Scientist: The target is the NifU family SUF system FeS assembly protein from Gemella: MSFSDLKDLYKQVILDHSKHPRNYGVIEDSYKLEMLNPSCGDKITVSMCIENNIITDIKFIGTGCSISLASASMLTEELKGLSVEKANEKIKDFLNMIMGTEYDADNLEDSISLENISKLPARVKCATLAWKITEKILEENKNS

The starting nanobody, numbered sequentially along its chain, is: EVQLVESGGGLVQAGGSLRLSCVASGITISTHWMAWYRQPPGNERDWVATIYETSTGYADSVKGRFTVSRDNAKNTLYLQMNSLEPEDTATYYCWDVDTDIWGQGTLVTVSS

This is the structural model for those sequences.
């Protein structure tokens, strides 16, 4: 597979998630948080249910560019059903990938398609918004 | 007032070293996603280095020569630049990615 073919594949994955967002919506009576990316005007809400340290349901809603919506869609699909510990590990690997630091590519699924986004500051914020929201929810709502 | 202020730039001979500082005020940066970017004359800003928690990352052009670090007691981000080359000539900016705040930049000129 050539480098050009891989770029085309990644674009198709991103486009699919932006046009057909997984787990779109809001969960009532849940852990939720909304954040705005002032650089590009993206606004994303992530909501989730956590039972016995497992993310039993997770959804997102928002407006923004294709990258931010696709990234949020990928996040919800990859984290649903995980323990909080495993979710935090996946979030850390994703953020490391975007930052250019060392990460475990085997721990990422469709979200690896965002690998090429990392070098423009505005795209960095778009790609990471939903993942940073979720990191904050998990930190603020951890229970004993 | 929240701001980042870079310092430590200047004129240096090729092969020399400089240490840039980015002092944060109005926010605490100890756990923040921080990055250094540089803008060569007549060009766009290029990524140089990142620090996030305990992880660091570097552009290929500076790997092995530049080191990013932070001193939490001084609320300061550093960029140690060794073995400087004329191609490293640029205005260097620090960016707090978490707060989306940029410094005003410090000029580094590397002469041959």
């Amino acid at each position: 597979m050539s480098f050009s073919d891989l770029k085309d594949l990644y674009k198709q994955v991103i486009l699919d998630h932006s046009k057909h967002p997984r787990n779109y919506g809001v969960i009532e009576d849940s852990y939720k948080l909304e954040m705005l990316n002032p650089s590009c005007g993206d606004k994303i809400t992530v909501s989730m249910c956590i039972e016995n340290n497992i993310i039993t349901d997770i959804k997102f809603i928002g407006t923004g560019c294709s990258i931010s919506l696709a990234s949020a869609s990928m996040l919800t699909e990859e984290l649903k059903g995980l323990s909080v510990e495993k979710a935090n590990e996946k979030i850390k690997d994703f953020l490391n990938m975007i930052m250019g630091t060392e990460y475990d590519a085997d721990n990422l699924e469709d979200s690896i398609s965002l690998e090429n986004i990392s070098k423009l500051p505005a795209r960095v914020k778009c790609a990471t918004l939903a993942w940073k929201i979720t990191e904050k929810i998990l930190e603020e709502n951890k229970n004993s | 007032e929240v701001q980042l202020v870079e310092s430590g730039g200047g004129l240096v001979q090729a092969g020399g070293s400089l240490r840039l500082s980015c002092v944060a005020s109005g926010i605490t940066i100890s756990t923040h996603w921080m990055a250094w970017y540089r803008q060569p004359p007549g060009n766009e800003r290029d990524w140089v280095a990142t620090i996030y928690e305990t992880s660091t990352g570097y552009a290929d052009s500076v790997k092995g020569r530049f080191t990013v670090s932070r001193d939490n007691a001084k609320n300061t981000l550093y960029l140690q630049m060794n073995s400087l080359e004329p191609e490293d000539t640029a205005t260097y900016y620090c960016w707090d990615v978490d707060t989306d705040i940029w410094g005003q930049g410090t000029l580094v000129t590397v002469s041959s």

Colleague: All structures and changes in binding here are predicted, not measured.

Scientist: What does D100E do in the binder's CDR3?

Colleague: It is expected to reduce affinity. Asp100 hydrogen-bonds to the target's Ser39 and rests against its Lys125. Glutamate keeps the charge but reaches farther, perhaps too far, though the model cannot place this candidate reliably.

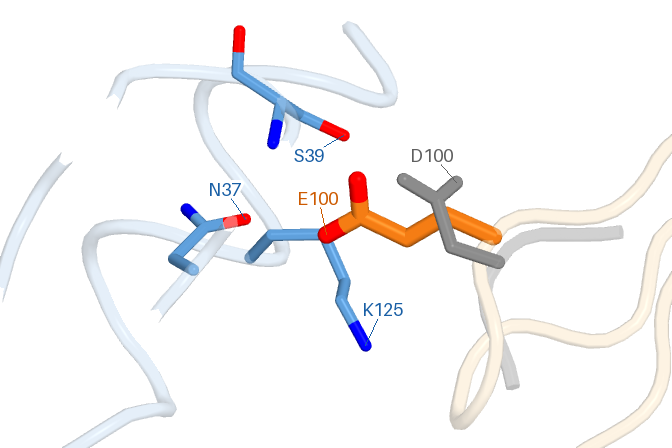
D100E on the earlier pose near Asn37, Ser39 and Lys125, with the old side chain gray, the new orange and target residues blue. These views use one predicted model apiece and draw its polar contacts as dashes; the description keeps to bonds found in a majority of the models.

Scientist: And W95L with D98V, also in CDR3?

Colleague: Predicted affinity decreases. Trp95 lies against the target's Pro121 and Lys125, while Asp98 forms a salt bridge with its Lys132. Leucine offers less surface and valine no charge, but with the pose uncertain, either could be responsible.

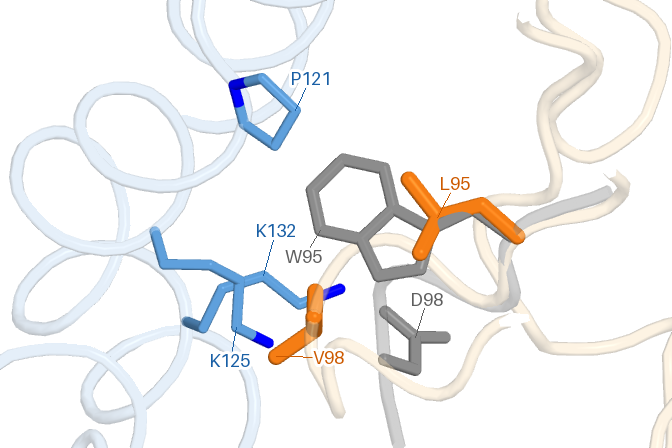
W95L and D98V on the earlier pose, with target Pro121, Lys125 and Lys132.

Scientist: What about W95Q with D100F?

Colleague: That is a poorer predicted binder, with no dependable pose. Glutamine lacks the broad ring that covers the target's Pro121, and phenylalanine cannot hydrogen-bond to its Ser39.

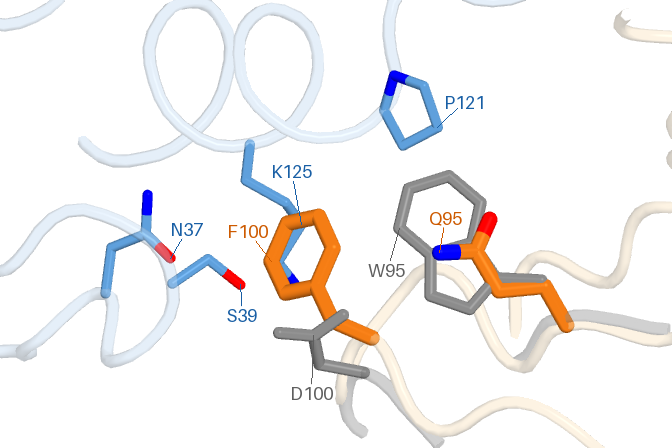
W95Q and D100F on the earlier pose, with target Asn37, Ser39, Pro121 and Lys125.

Scientist: Suppose Y52P in CDR2 joins V97I in CDR3.

Colleague: The model finds it less likely to bind and settles on no pose. Tyr52 touches the target's Leu95 and hydrogen-bonds to its Glu135, a bond proline cannot make. Val97 bonds to the target's Lys125 through its backbone, which isoleucine could in principle preserve.

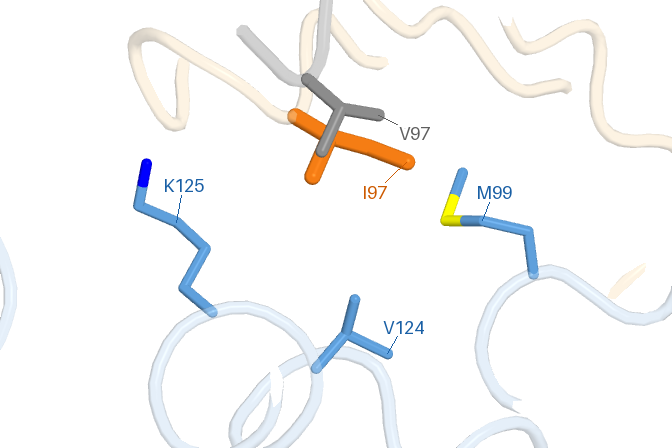
V97I with target Met99, Val124 and Lys125.

Scientist: How does Y52V fare with S55L, both in CDR2?

Colleague: Expected affinity decreases, and the placement is unclear. Valine lacks Tyr52's ring and hydroxyl, while leucine adds bulk where Ser55 meets the target's Thr101. Either change might matter.

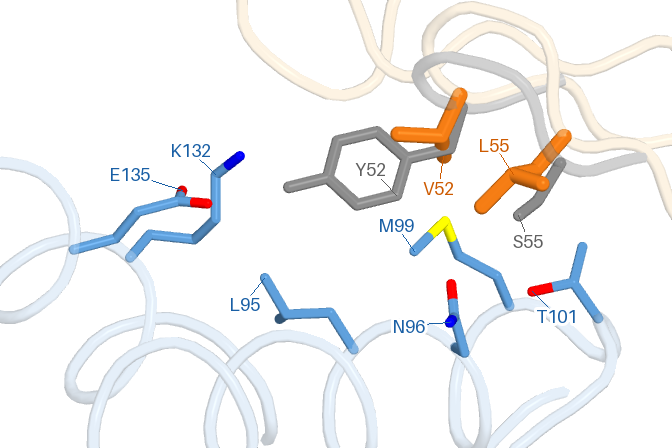
Y52V and S55L on the earlier pose, with target Leu95, Asn96, Met99, Thr101, Lys132 and Glu135.

Scientist: And V97I with D100T?

Colleague: The pair is expected to reduce affinity. Threonine can hydrogen-bond but lacks Asp100's charge beside the target's Lys125. Without a trustworthy pose, or V97I alone, the cause stays open.

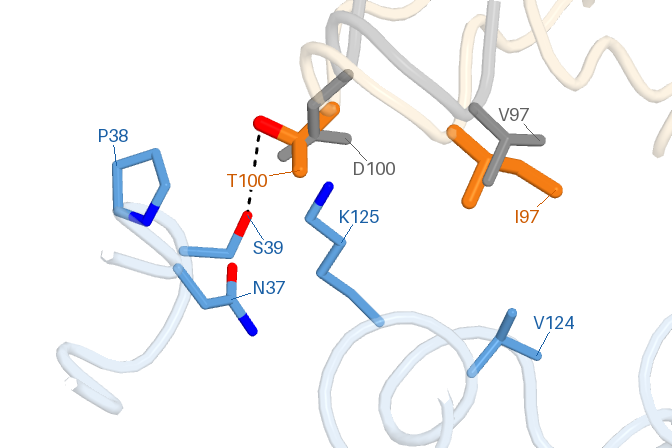
V97I and D100T with target Asn37, Pro38, Ser39, Val124 and Lys125.

Scientist: What happens with T50E in CDR2?

Colleague: Predicted affinity decreases. Thr50 nestles against the target's Met99 and hydrogen-bonds to its backbone. The new pose is unresolved, but a longer, charged side chain plausibly suits that greasy neighbor badly.

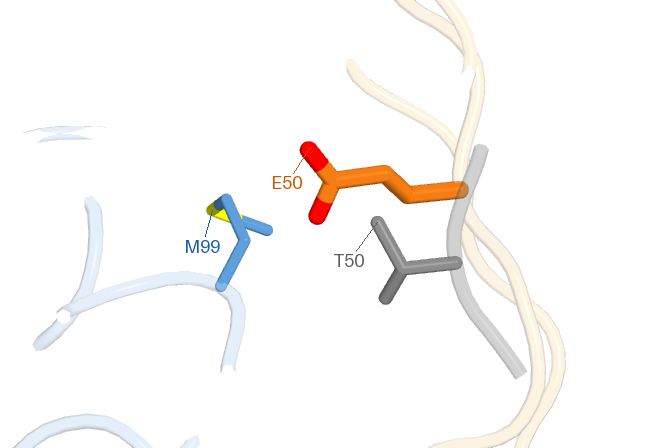
T50E with target Met99.

Scientist: And T50W?

Colleague: It is less likely to bind, by the model, which again cannot place it. Tryptophan is hydrophobic but bulky, so both substitutions suggest limited room beside the target's Met99.

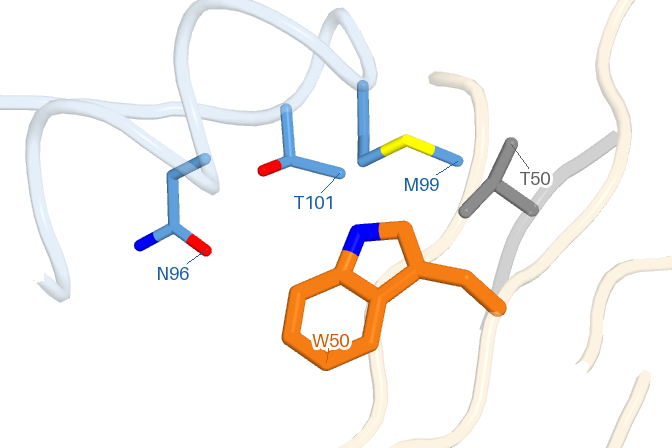
T50W with target Asn96, Met99 and Thr101.

Scientist: What of Y52L with D98S?

Colleague: This is a poorer predicted binder, its pose uncertain. Leucine cannot hydrogen-bond to the target's Glu135, and serine cannot form a salt bridge with its Lys132. The starting design remains the current lead.

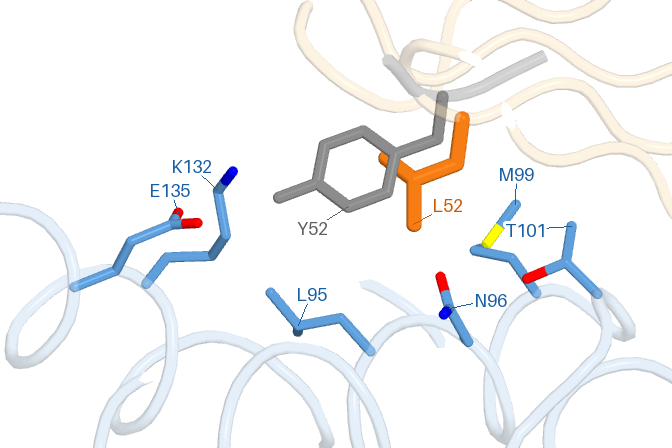
Y52L with target Leu95, Asn96, Met99, Thr101, Lys132 and Glu135.

Scientist: What does E53R do in CDR2?

Colleague: It is expected to enhance affinity greatly. Glu53 pairs with the target's Lys92 but sits near its similarly charged Glu135. Arg53 instead forms salt bridges with Glu135 and Glu139, apparently turning repulsion into attraction. The binder's framework Tyr37 also gains a hydrogen bond to the target's Lys119 backbone. This becomes the current lead.

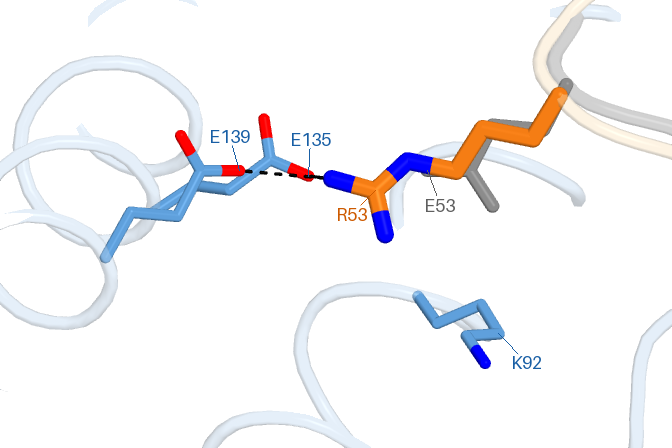
E53R with target Lys92, Glu135 and Glu139.

Scientist: On that background, what about V97D with D100L?

Colleague: Predicted affinity decreases sharply, and no reliable pose emerges. Asp100 in the current lead touches the target's Pro38 and Lys125 and bonds to its Ser39. Leucine removes that polar group while aspartate puts a charge in place of hydrophobic Val97, and their effects cannot be separated.

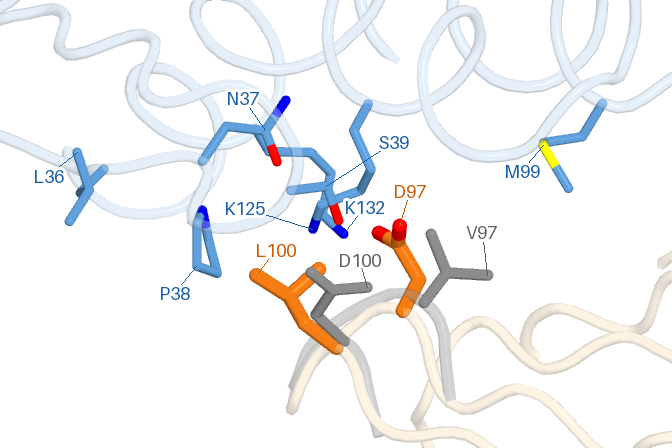
V97D and D100L on the earlier pose, with target Leu36, Asn37, Pro38, Ser39, Met99, Lys125 and Lys132.

Scientist: And Y52T alone?

Colleague: By the model, it is far less likely to bind. Tyr52 now hydrogen-bonds to the target's Lys132 and Glu135. Threonine's hydroxyl probably cannot reach them, although the pose is uncertain. This isolates tyrosine's contribution and fits the earlier candidates that replace it.

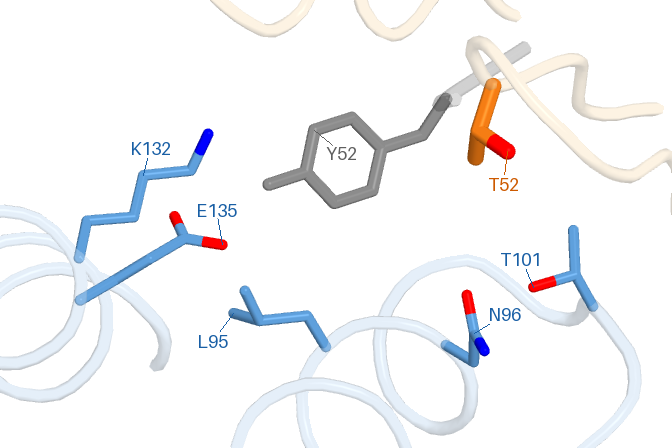
Y52T with target Leu95, Asn96, Thr101, Lys132 and Glu135.

Scientist: How about S55G?

Colleague: That mutation is expected to reduce affinity. Ser55 rests on the target's Thr101, which glycine only grazes. Lost contact or a looser loop could explain it.

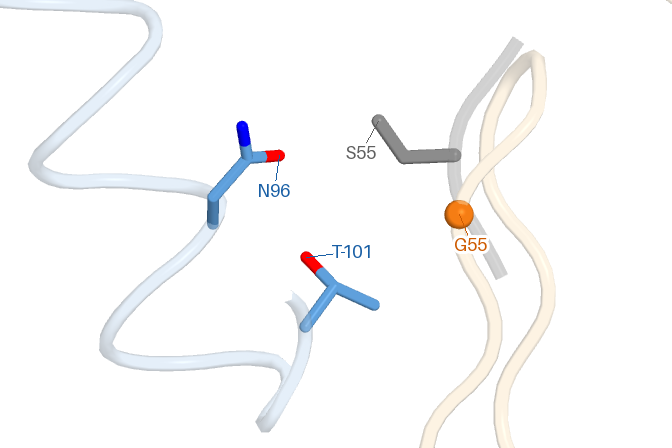
S55G with target Asn96 and Thr101.

Scientist: What about T54G with Y58H, both in CDR2?

Colleague: Together they give a better predicted binder, which becomes the current lead. Position 54 has no persistent target contact before or after, and His58 loses Tyr58's faint touch on the target's Gly100. The contacts don't explain the gain, and neither mutation can be credited alone.

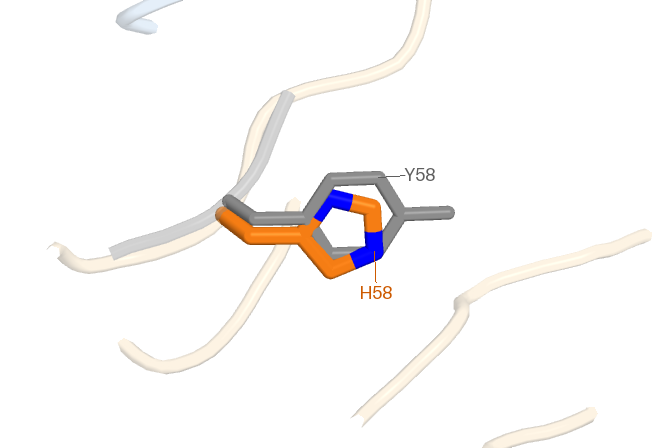
Y58H, with no target residue close enough to be drawn.

Scientist: And S55T?

Colleague: Predicted affinity is essentially unchanged, so serine stays. Threonine trades contact with the target's Thr101 for a light brush against its Asn96. A small hydroxyl side chain seems sufficient here.

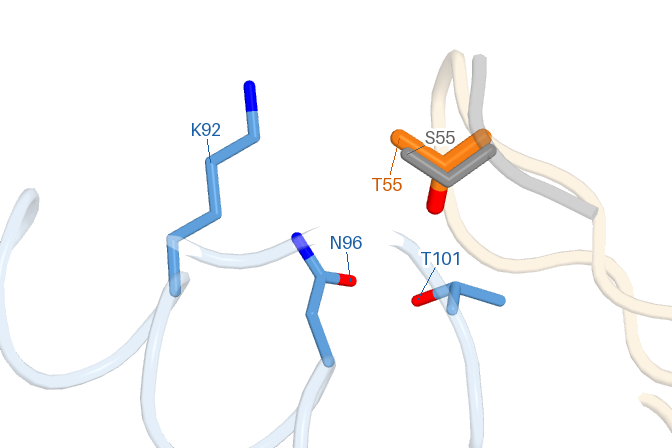
S55T with target Lys92, Asn96 and Thr101.

Scientist: What does V97Y do?

Colleague: Predicted affinity increases markedly, making this the current lead. Tyr97 keeps valine's backbone bond to the target's Lys125, packs against its Val124, Lys125 and Lys132, and hydrogen-bonds to its Thr128. The ring seems to cover helix surface that valine leaves unused. The binder's Trp33, Tyr37 and Ser55 gain contacts with the target's Ile98, Leu120 and Met99, respectively, although its Asp98 loses the salt bridge to Lys132.

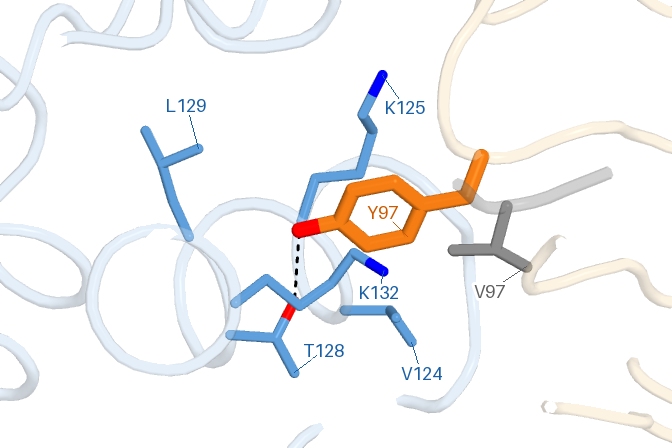
V97Y with target Val124, Lys125, Thr128, Leu129 and Lys132.

Scientist: Which design is best overall?

Colleague: The one carrying E53R, T54G, Y58H and V97Y, a far better predicted binder than the start, with a confidently modelled interface: EVQLVESGGGLVQAGGSLRLSCVASGITISTHWMAWYRQPPGNERDWVATIYRGSTGHADSVKGRFTVSRDNAKNTLYLQMNSLEPEDTATYYCWDYDTDIWGQGTLVTVSS

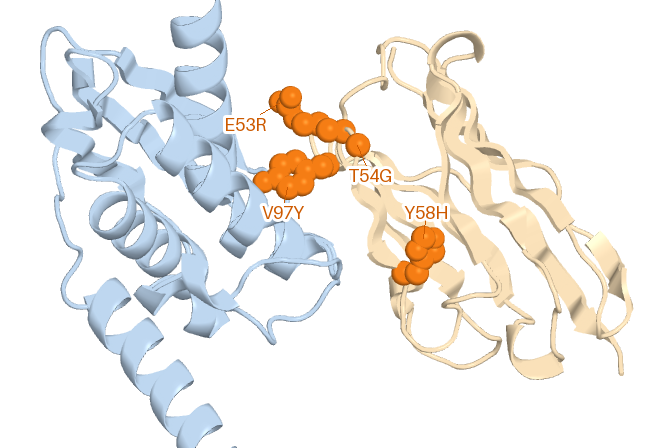
The whole final complex, target pale blue and binder pale orange, with side chains that differ from the start as orange spheres.

Scientist: So what does this target want from a binder?

Colleague: The predictions favor aromatic side chains over its helices and loop edges. The binder's Trp33 covers the target's Leu95, Ile98, Met99, Val124 and Thr128, while Tyr37, Trp95 and Trp102 surround its Pro121. Tyrosines at binder positions 52 and 97 combine packing with hydrogen bonding, and arginine at 53 complements the target's Glu135 and Glu139. Small hydroxyl side chains suit binder positions 50 and 55, beside the target's Met99.

The predictions disfavor an acid at 53, glutamate or tryptophan at 50, shrinking Tyr52, and glycine at 55. Trp95 looks worth keeping, though it is only replaced in paired mutations. So does Asp100, since every candidate replacing it is a poorer predicted binder, even though it is not among the final design's contacts.